The binder covered a patch of Streptococcus beta-phosphoglucomutase formed by two helical stretches and adjoining loop residues. One stretch presented a proline, a lysine, a glutamate and small or aliphatic side chains, and the other a valine, an asparagine and a tyrosine.

Target sequence: MKGFLFDLDGVIADTASYHFAAWQKLVASHFQKSLPNKLEEATKGVSREDSLKVILNYLNISVTEDEFQKLLDEKISYTLLLWRD

The starting binder was an antibody Fv: VH: QVQLQQSGAELVRPGTSVKMSCKAAGYIFTDNDMGWIKQRPGHGLEWIGDIKPKNGKTNYNEKFKVKATLTADTSSVTAYMQLSSLTSEDSAIYYCTRVMSGQFDYWGQGTLVTVSA VL: DIVMTQSPSSLAMSVGQKVTLSCKSSQSLFDEKDPINYLAWYQQKPGQSPKMLVYFVPILASGVPDRFIGSGSGTDFTLTISSVQAEDLADYFCQQSLGGRVTFGAGTKLELK

Co-folded model of the target and the binder:
């Protein structure tokens, strides 16, 4: 679900920026490539599964179904780490 | 599901104006610009311009800057295009379309405008 | 404005054949600052509105069959249909969006034999 985060001061934060930063870190870690910031717009309001499809299409990378699921799971971990900071 | 519902066909006289509508549904209207595209047989697709529903800011193709006026009403979730000083060259199908980073990911069904003497 | 040139203007094919459509731009559509080709492909079936197939070549739009393959970079782009189906009878348009100004190619009409 796309949404906004509230910190302790009640300031609204766009969770989409954390999600895309997590994708950027995942791609750098697994593929040693970078995602251009412009792709954030293509992933806004898109499911985690569909966002990964967009990213793999952009990178011209094929993965097995098992690898696809592992990437989805690992992305959640990056999102949580970035949110904590 | 994203839907763009356009107003019905228009049969109009030269020298008059016409205003058509595009009602949006299935997404947050202010999250995306709304684009407008002209299609005539033998002339392909022509981009007219875009409007930001959030603040009414427009970006026009220079060819259409005098011809077309784009507006949006967030309370009715509707974008509008007015064409002025109509000529036979304005006879076309006009589409509204949702803009995603300069691309058009969802299209209305089109409004046929026929300018007849 | 950036001129978009499509070829061929029309093409007749049998179901199952591979189709390759060309789109060439008068200047590079690749943005080095954001490594993206600002090129999209649209399908328009008779009597219907256009439908986006590919954007930021080579990204496939949601719900589009993966027999549609966008490729190329810079000034030379192709749309490949790996095995043409009866429902692929349509006009195909390329579109550039570099710099916030939009232009379309004149289109390629795909007819089935």
């Amino acid at each position: 679900m796309k949404g906004f985060l509230f910190d302790l001061d009640g300031v609204i934060a766009d969770t989409a920026s954390y999600h895309f930063a997590a994708w950027q870190k995942l791609v750098a870690s697994h593929f040693q490539k970078s995602l251009p910031n412009k792709l954030e717009e293509a992933t806004k309001g898109v499911s985690r599964e569909d966002s990964l499809k967009v990213i793999l299409n952009y990178l011209n990378i094929s993965v097995t179904e098992d690898e696809f699921q592992k990437l989805l799971d690992e992305k959640i971990s990056y999102t949580l780490l970035l949110w904590r900071d | 599901q994203v839907q763009l519902q356009q107003s019905g066909a228009e049969l109009v006289r030269p020298g008059t104006s016409v205003k058509m509508s595009c009602k949006a549904a299935g997404y947050i209207f202010t999250d995306n610009d709304m684009g407008w595209i002209k299609q005539r047989p033998g002339h392909g697709l022509e981009w007219i311009g875009d409007i930001k529903p959030k603040n009414g800011k427009t970006n026009y193709n220079e060819k259409f800057k005098v011809k077309a006026t784009l507006t949006a009403d967030t309370s009715s979730v509707t974008a509008y295009m007015q064409l002025s000083s109509l000529t036979s060259e304005d006879s076309a199908i006009y589409y509204c379309t949702r803009v995603m980073s300069g691309q058009f990911d969802y299209w209305g069904q089109g409004t046929l405008v026929t300018v007849s003497a | 404005d950036i001129v978009m040139t499509q070829s061929p203007s029309s093409l007749a094919m049998s179901v199952g054949q591979k189709v390759t459509l060309s789109c060439k731009s008068s200047q590079s559509l690749f943005d080095e600052k954001d490594p993206i080709n600002y090129l999209a492909w649209y399908q328009q079936k008779p009597g219907q509105s256009p439908k986006m197939l590919v954007y930021f070549v080579p990204i496939l739009a949601s719900g589009v069959p993966d027999r549609f393959i966008g490729s190329g970079s810079g000034t030379d782009f192709t749309l490949t249909i790996s095995s043409v189906q009866a429902e692929d009878l349509a006009d195909y348009f390329c579109q550039q969006s570099l710099g916030g100004r939009v232009t379309f190619g004149a289109g390629t009409k795909l007819e089935l034999k």

All structures and binding outcomes described here came from computation rather than experiment. Numbering is sequential along each chain and follows no antibody scheme. Binder residues are marked HC (heavy chain) or LC (light chain), and unmarked residues belong to the target.

At the start, LC Asp34, LC Ile36 and LC Tyr38 of CDR-L1 gathered around Lys38, while the backbone of LC Pro35 hydrogen-bonded to Tyr58. In CDR-L2, LC Phe56 lay against Lys38 and Leu39, LC Ile59 contacted the second helix, and the backbone of LC Leu60 bonded to Asn57. HC Met100 and LC Tyr55 met Ala42, and HC Ser101 hydrogen-bonded to Glu41. This design served as the first lead.

## Design 1

With LC P35W and LC I59W, predicted affinity fell. The proline had bonded through its backbone to Tyr58, and the isoleucine had rested against Val54, Asn57 and Tyr58. No reliable pose emerged, but two bulky indoles may have crowded this helix.

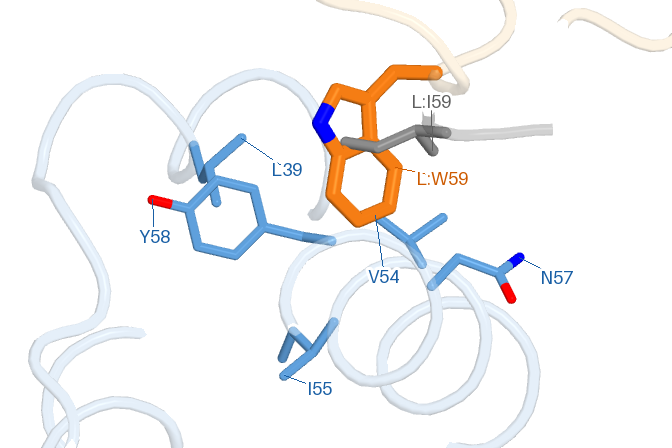
LC I59W is shown near target Val54, Asn57 and Tyr58, with the old side chain in gray, the new one in orange and target residues in blue. Dashes in these pictures mark polar contacts in a single prediction; a bond that most other predictions lack is treated as absent in the text.

## Design 2

Pairing HC M100V with LC S62H lowered predicted affinity. HC Met100 in CDR-H3 had covered Ala42, whereas LC Ser62 in CDR-L2 had only grazed Asp50. The shorter valine may not have reached the alanine, although the new complex was too uncertain to show this.

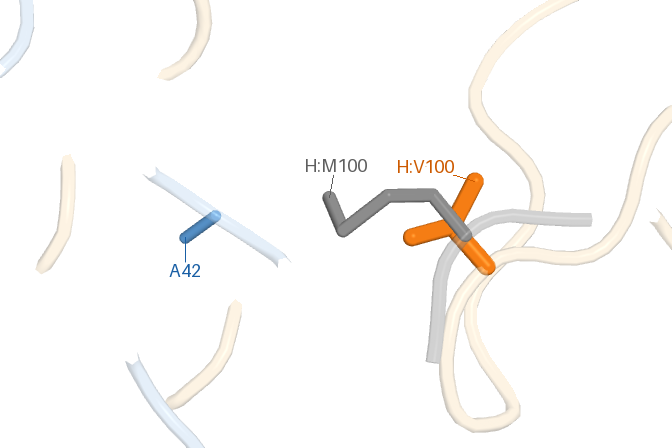
HC M100V is shown beside target Ala42.

## Design 3

This design carried LC D34G and LC I59M, and its predicted affinity fell. It could not be placed with confidence. Glycine removed a side chain that had touched Pro36 and Lys38, and methionine replaced a branched group on the second helix with a flexible one. Either could have loosened the fit.

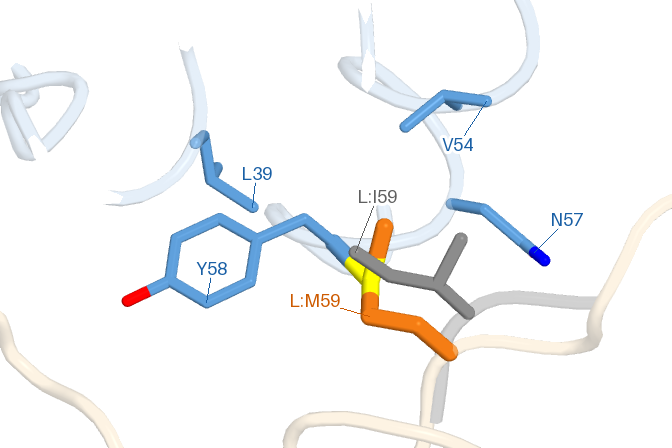
LC I59M appears with target Leu39, Val54, Asn57 and Tyr58.

## Design 4

LC Y38F and LC F56V together brought a fall in predicted affinity. Both original rings had lain against Lys38, and LC Phe56 also reached Leu39. The mutations removed a hydroxyl and a ring, plausibly leaving the lysine less well enclosed, but the new contacts remained unresolved.

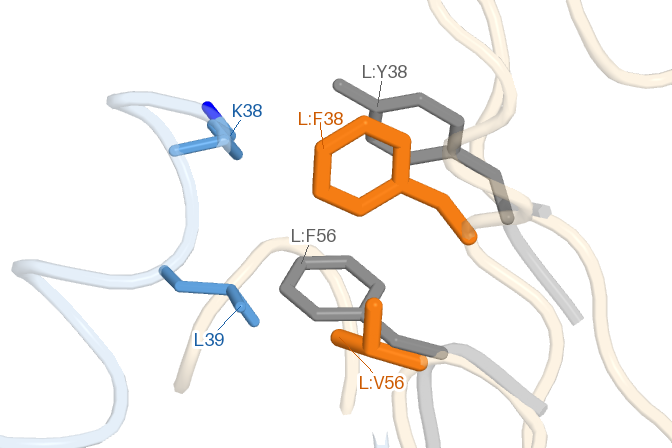
LC Y38F and LC F56V are overlaid on the earlier design's pose, beside target Lys38 and Leu39.

## Design 5

When LC Y55L was combined with LC I59Y, predicted affinity dropped. The framework position facing Ala42 lost its ring, while the CDR-L2 position facing Val54, Asn57 and Tyr58 gained one. Without a dependable structure, a shape mismatch at either site was only a possibility.

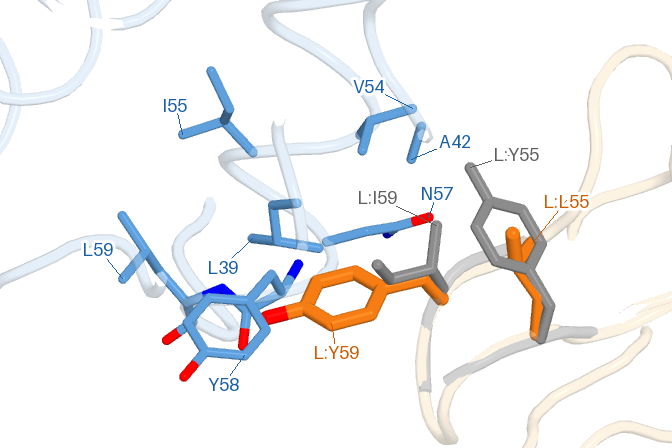
LC I59Y and LC Y55L are laid onto the earlier pose, near target Ala42, Val54, Asn57 and Tyr58.

## Design 6

The mutations LC D34P and LC Y55F reduced predicted affinity. The original residues had touched Pro36 and Lys38, and Ala42, respectively, and the variant found no clear binding position. Proline removes both the carboxylate and the backbone NH, which may have disturbed CDR-L1, whereas phenylalanine removes only a hydroxyl.

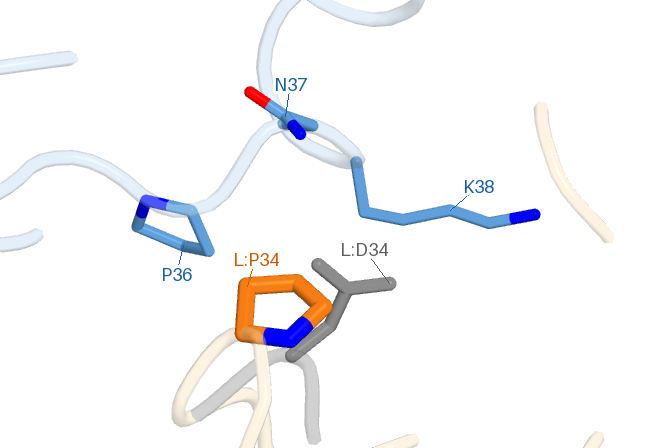
LC D34P is superimposed on the earlier pose, with target Pro36, Asn37 and Lys38.

## Design 7

After LC P35R and LC Y38V, predicted affinity fell, and the starting design remained the current lead. The complex was poorly defined. Arginine may have relaxed the backbone that bonded to Tyr58 while adding positive charge near Lys38, and valine offered that lysine less surface than tyrosine had.

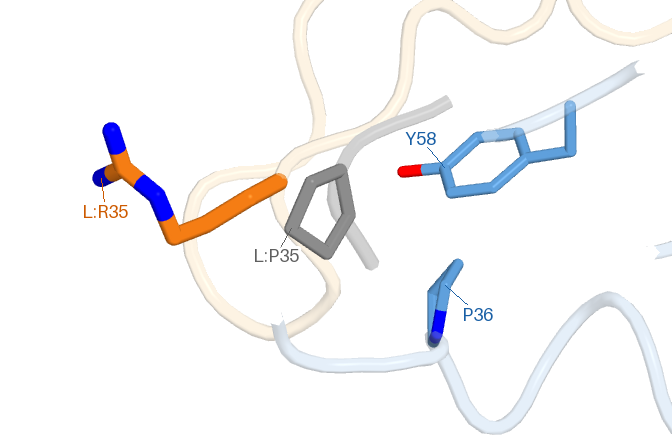
LC P35R is shown with target Pro36 and Tyr58.

## Design 8

With HC N32F and LC Y38E, predicted affinity rose, and both were carried forward. LC Glu38 still lay against Lys38, as the tyrosine had, and added a salt bridge to it. In CDR-H1, HC Asn32 had made no lasting contact, but the phenylalanine rested on Glu41 and Lys44, whose methylene groups can support a ring.

Elsewhere, LC Asp31 formed a second salt bridge to Lys38, HC Ser101 bonded to that lysine's backbone, and HC Asp31 reached Lys44, while LC Phe56 lost Leu39. Charge pairing and a broader heavy-chain footprint probably helped, though their shares could not be separated.

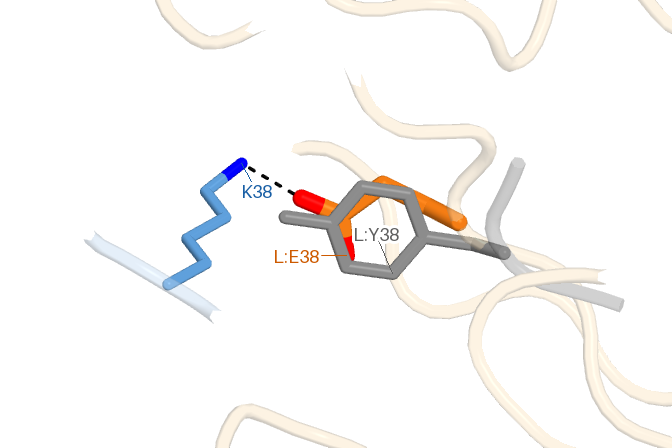
LC Y38E is shown beside target Lys38.

## Design 9

LC D34E, LC Y55F and LC R101K raised predicted affinity, making this design the current lead. Like the aspartate, LC Glu34 touched Pro36 and Asn37 and hydrogen-bonded to the backbone of Asn37 and Lys38. One methylene longer, it also contacted Lys38 and made another hydrogen bond to Asn37. A carboxylate suits the start of a helix, where backbone NH groups lack partners.

LC Phe55 kept Ala42 and gained the nonpolar Val54, suggesting that the proline had been the likelier liability in design 6. LC Ile36 lost Pro36, and neither residue at LC position 101 in CDR-L3 engaged the target steadily.

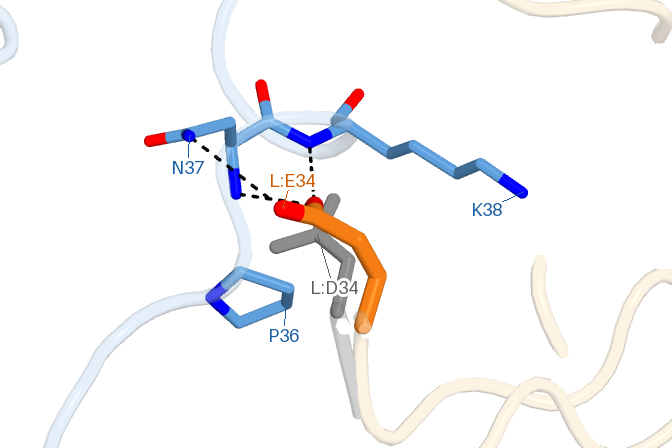
LC D34E appears with target Pro36, Asn37 and Lys38.

## Design 10

On introducing LC E34W and LC I59N, predicted affinity fell sharply. No trustworthy pose was obtained. Tryptophan presumably could not replace the glutamate's hydrogen bonds to the target backbone, and asparagine put a polar amide where isoleucine had met Val54, Asn57 and Tyr58.

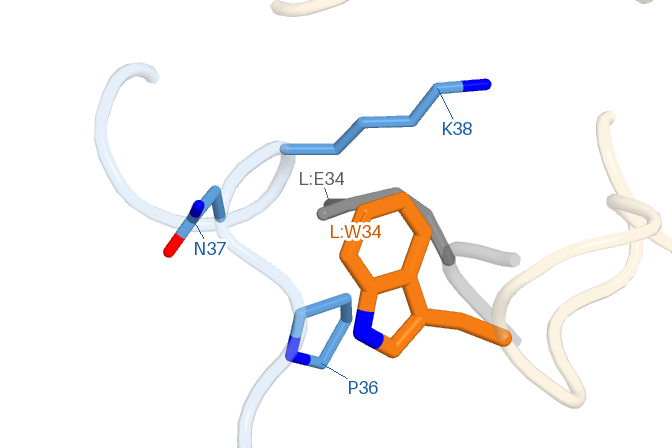
LC E34W is shown near target Pro36, Asn37 and Lys38.

## Design 11

Two isomer exchanges, LC I36L and LC L60I, gave a rise in predicted affinity and entered the current lead. LC Ile36 had by now been touching Leu39 and Tyr58; the leucine kept Tyr58 and traded Leu39 for Pro36 and Lys38. LC Ile60 preserved the backbone hydrogen bond to Asn57, and LC Glu38 retained its salt bridge but no longer packed against Lys38. These modest shifts did not reveal which mutation helped.

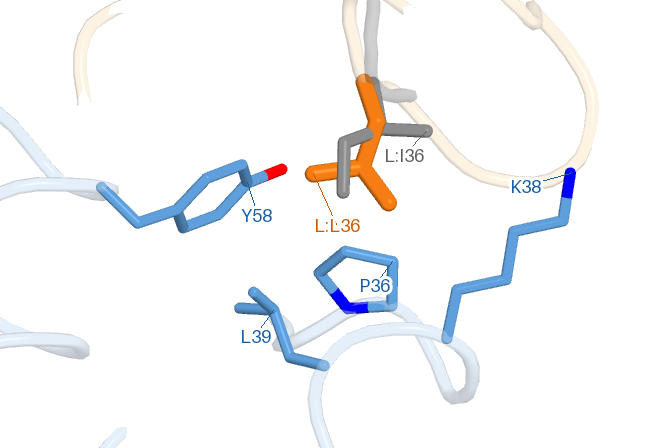
LC I36L is shown among target Pro36, Lys38, Leu39 and Tyr58.

## Design 12

LC P58H with the reversion LC I60L sent predicted affinity steeply down. The histidine only brushed Asn57, as the proline had, and LC position 60 lost its backbone bond to that residue. The bond from LC Pro35 to Tyr58 also disappeared. Losing two links to the second helix apparently outweighed a new backbone bond from LC Leu36 to Lys38.

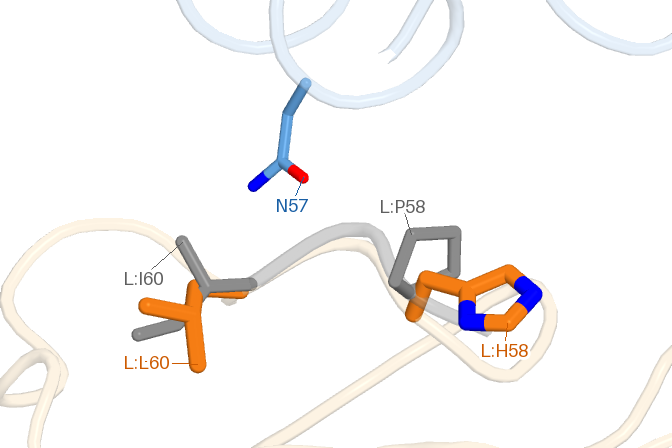
LC I60L and LC P58H are shown beside target Asn57.

## Design 13

Combining LC P58H with LC I59V lowered predicted affinity. Here the histidine bonded to the backbone of Asn57 and Tyr58 and leaned on Tyr58, and LC Glu38 regained its packing against Lys38. However, the smaller valine lost Val54, as did LC Phe55. The hydrogen bonds from HC Ser101 to Glu41 and LC Pro35 to Tyr58 also went, so the gains seemingly failed to cover the losses.

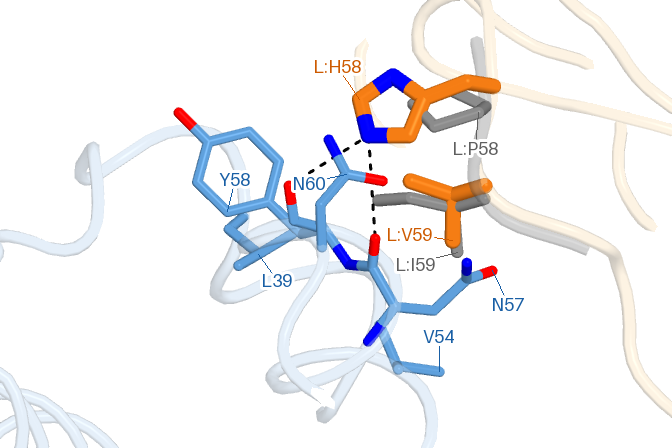
LC I59V and LC P58H appear near target Val54, Asn57 and Tyr58.

## Design 14

For LC P35G with LC P58H, predicted affinity fell. The histidine again bonded to the backbone of Asn57 and Tyr58, but glycine kept only a faint contact with Tyr58 in place of proline's hydrogen bond. LC Glu34 stopped packing against Pro36 and Asn37, and HC Ser101 lost a bond to Glu41. A looser CDR-L1 may have contributed, although its bond to Tyr58 had also vanished in both earlier designs carrying LC His58.

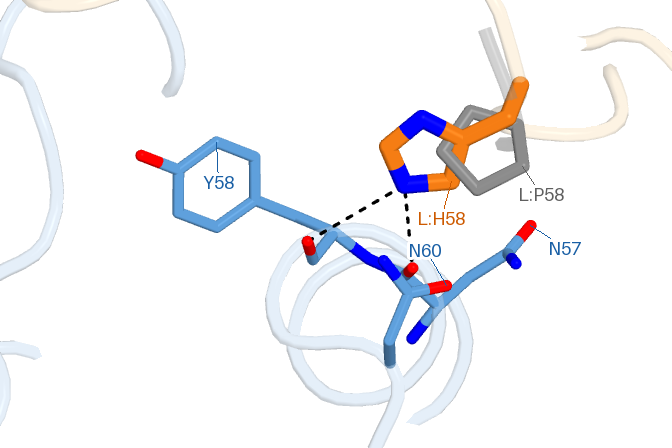
LC P58H is shown with target Asn57, Tyr58 and Asn60.

## Design 15

LC E34D and LC I59K produced a large fall in predicted affinity. The binding geometry was uncertain. Aspartate had made the bonds to the Asn37 and Lys38 backbone in an earlier lead, so a charged lysine facing Val54 and Tyr58 was the more obvious mismatch, though the shorter acid may also have cost something.

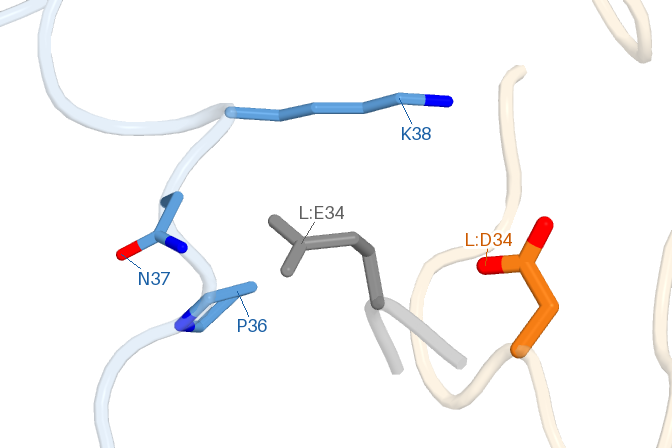
LC E34D is overlaid on the earlier pose, beside target Pro36, Asn37 and Lys38.

## Design 16

HC Q103N and the reversion LC L36I left predicted affinity essentially unchanged, and the current lead was kept. HC position 103 had no persistent contact before or after. LC Ile36 held Pro36 and Lys38 but lost Tyr58, while LC Glu38 again packed against Lys38. Either isomer thus seemed acceptable, hinting that LC L60I had mattered in design 11.

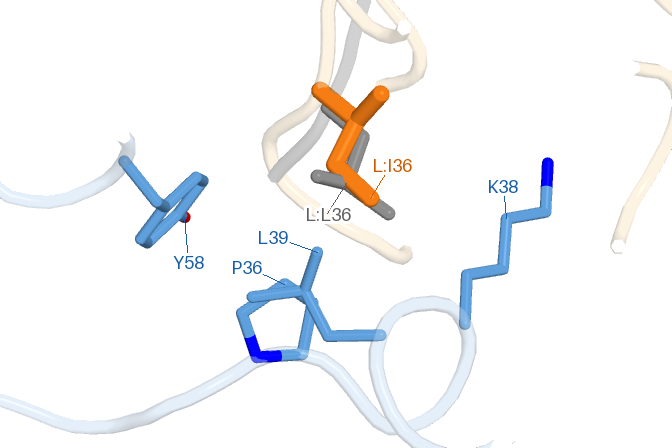
LC L36I is shown among target Pro36, Lys38, Leu39 and Tyr58.

## Design 17

With LC E34D, LC L36M and LC I59V, predicted affinity fell markedly. The aspartate reproduced the glutamate's contacts, but the methionine lost Lys38, and the valine gave up Val54 and Asn57, keeping only Tyr58. LC Phe55 also parted from Val54. Thinner packing across both helices was the likeliest explanation.

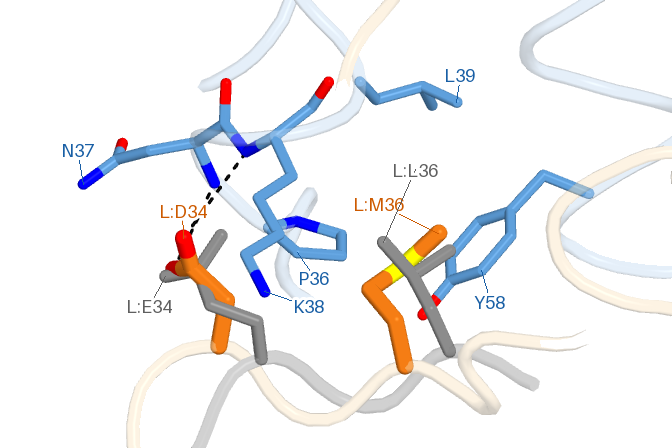
LC E34D and LC L36M appear near target Pro36, Asn37, Lys38 and Tyr58.

## Design 18

HC F32M, HC S101L and LC F55M greatly lowered predicted affinity. No convincing complex resulted. HC Ser101 had bonded to Glu41 and the Lys38 backbone, and leucine has no hydroxyl to offer. The methionines removed rings that had covered Glu41 and Lys44, and Ala42 and Val54, so any of the three mutations could have contributed.

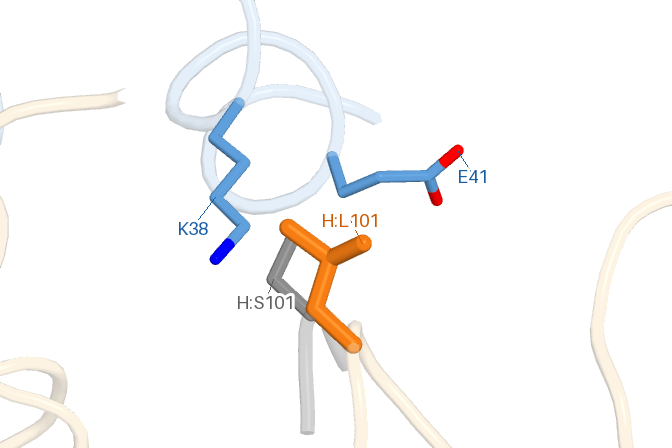
HC S101L is shown with target Lys38 and Glu41.

## The final design and the target's preferences

Design 11 was the best overall, carrying HC N32F together with LC D34E, I36L, Y38E, Y55F, L60I and R101K. Its predicted affinity was far above that of the start, and its interface was modelled with moderate confidence.

Final sequence: VH: QVQLQQSGAELVRPGTSVKMSCKAAGYIFTDFDMGWIKQRPGHGLEWIGDIKPKNGKTNYNEKFKVKATLTADTSSVTAYMQLSSLTSEDSAIYYCTRVMSGQFDYWGQGTLVTVSA VL: DIVMTQSPSSLAMSVGQKVTLSCKSSQSLFDEKEPLNELAWYQQKPGQSPKMLVFFVPIIASGVPDRFIGSGSGTDFTLTISSVQAEDLADYFCQQSLGGKVTFGAGTKLELK

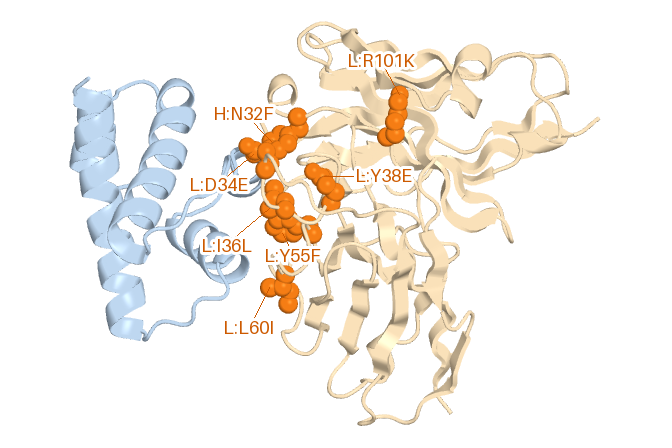
The whole final complex is shown with the target in pale blue, the binder in pale orange and side chains that differ from the start as orange spheres.

The predictions favored acidic side chains around Lys38, with LC Asp31 and LC Glu38 pairing with its charge and LC Glu34 bonding to the backbone at the start of its helix. Leucine or isoleucine at LC position 36 and the ring of LC Phe56 supplied nearby packing. Around Glu41, Ala42 and Lys44, the favored combination was a small hydroxyl at HC Ser101, a long nonpolar chain at HC Met100 and an aromatic ring at HC Phe32. Toward the second helix, it was hydrophobic LC Phe55 and LC Ile59 against Val54, with backbone hydrogen bonds from LC Pro35 to Tyr58 and LC Ile60 to Asn57.

Because mutations always came in groups, individual preferences remain inferences. Still, every design that replaced LC Ile59 fared worse, whether the substitute was larger, smaller, more flexible, polar or charged. The predictions also disfavored designs that replaced LC Pro35, put histidine at LC position 58, removed the acid at LC position 34, or took the ring from LC position 55 or 56.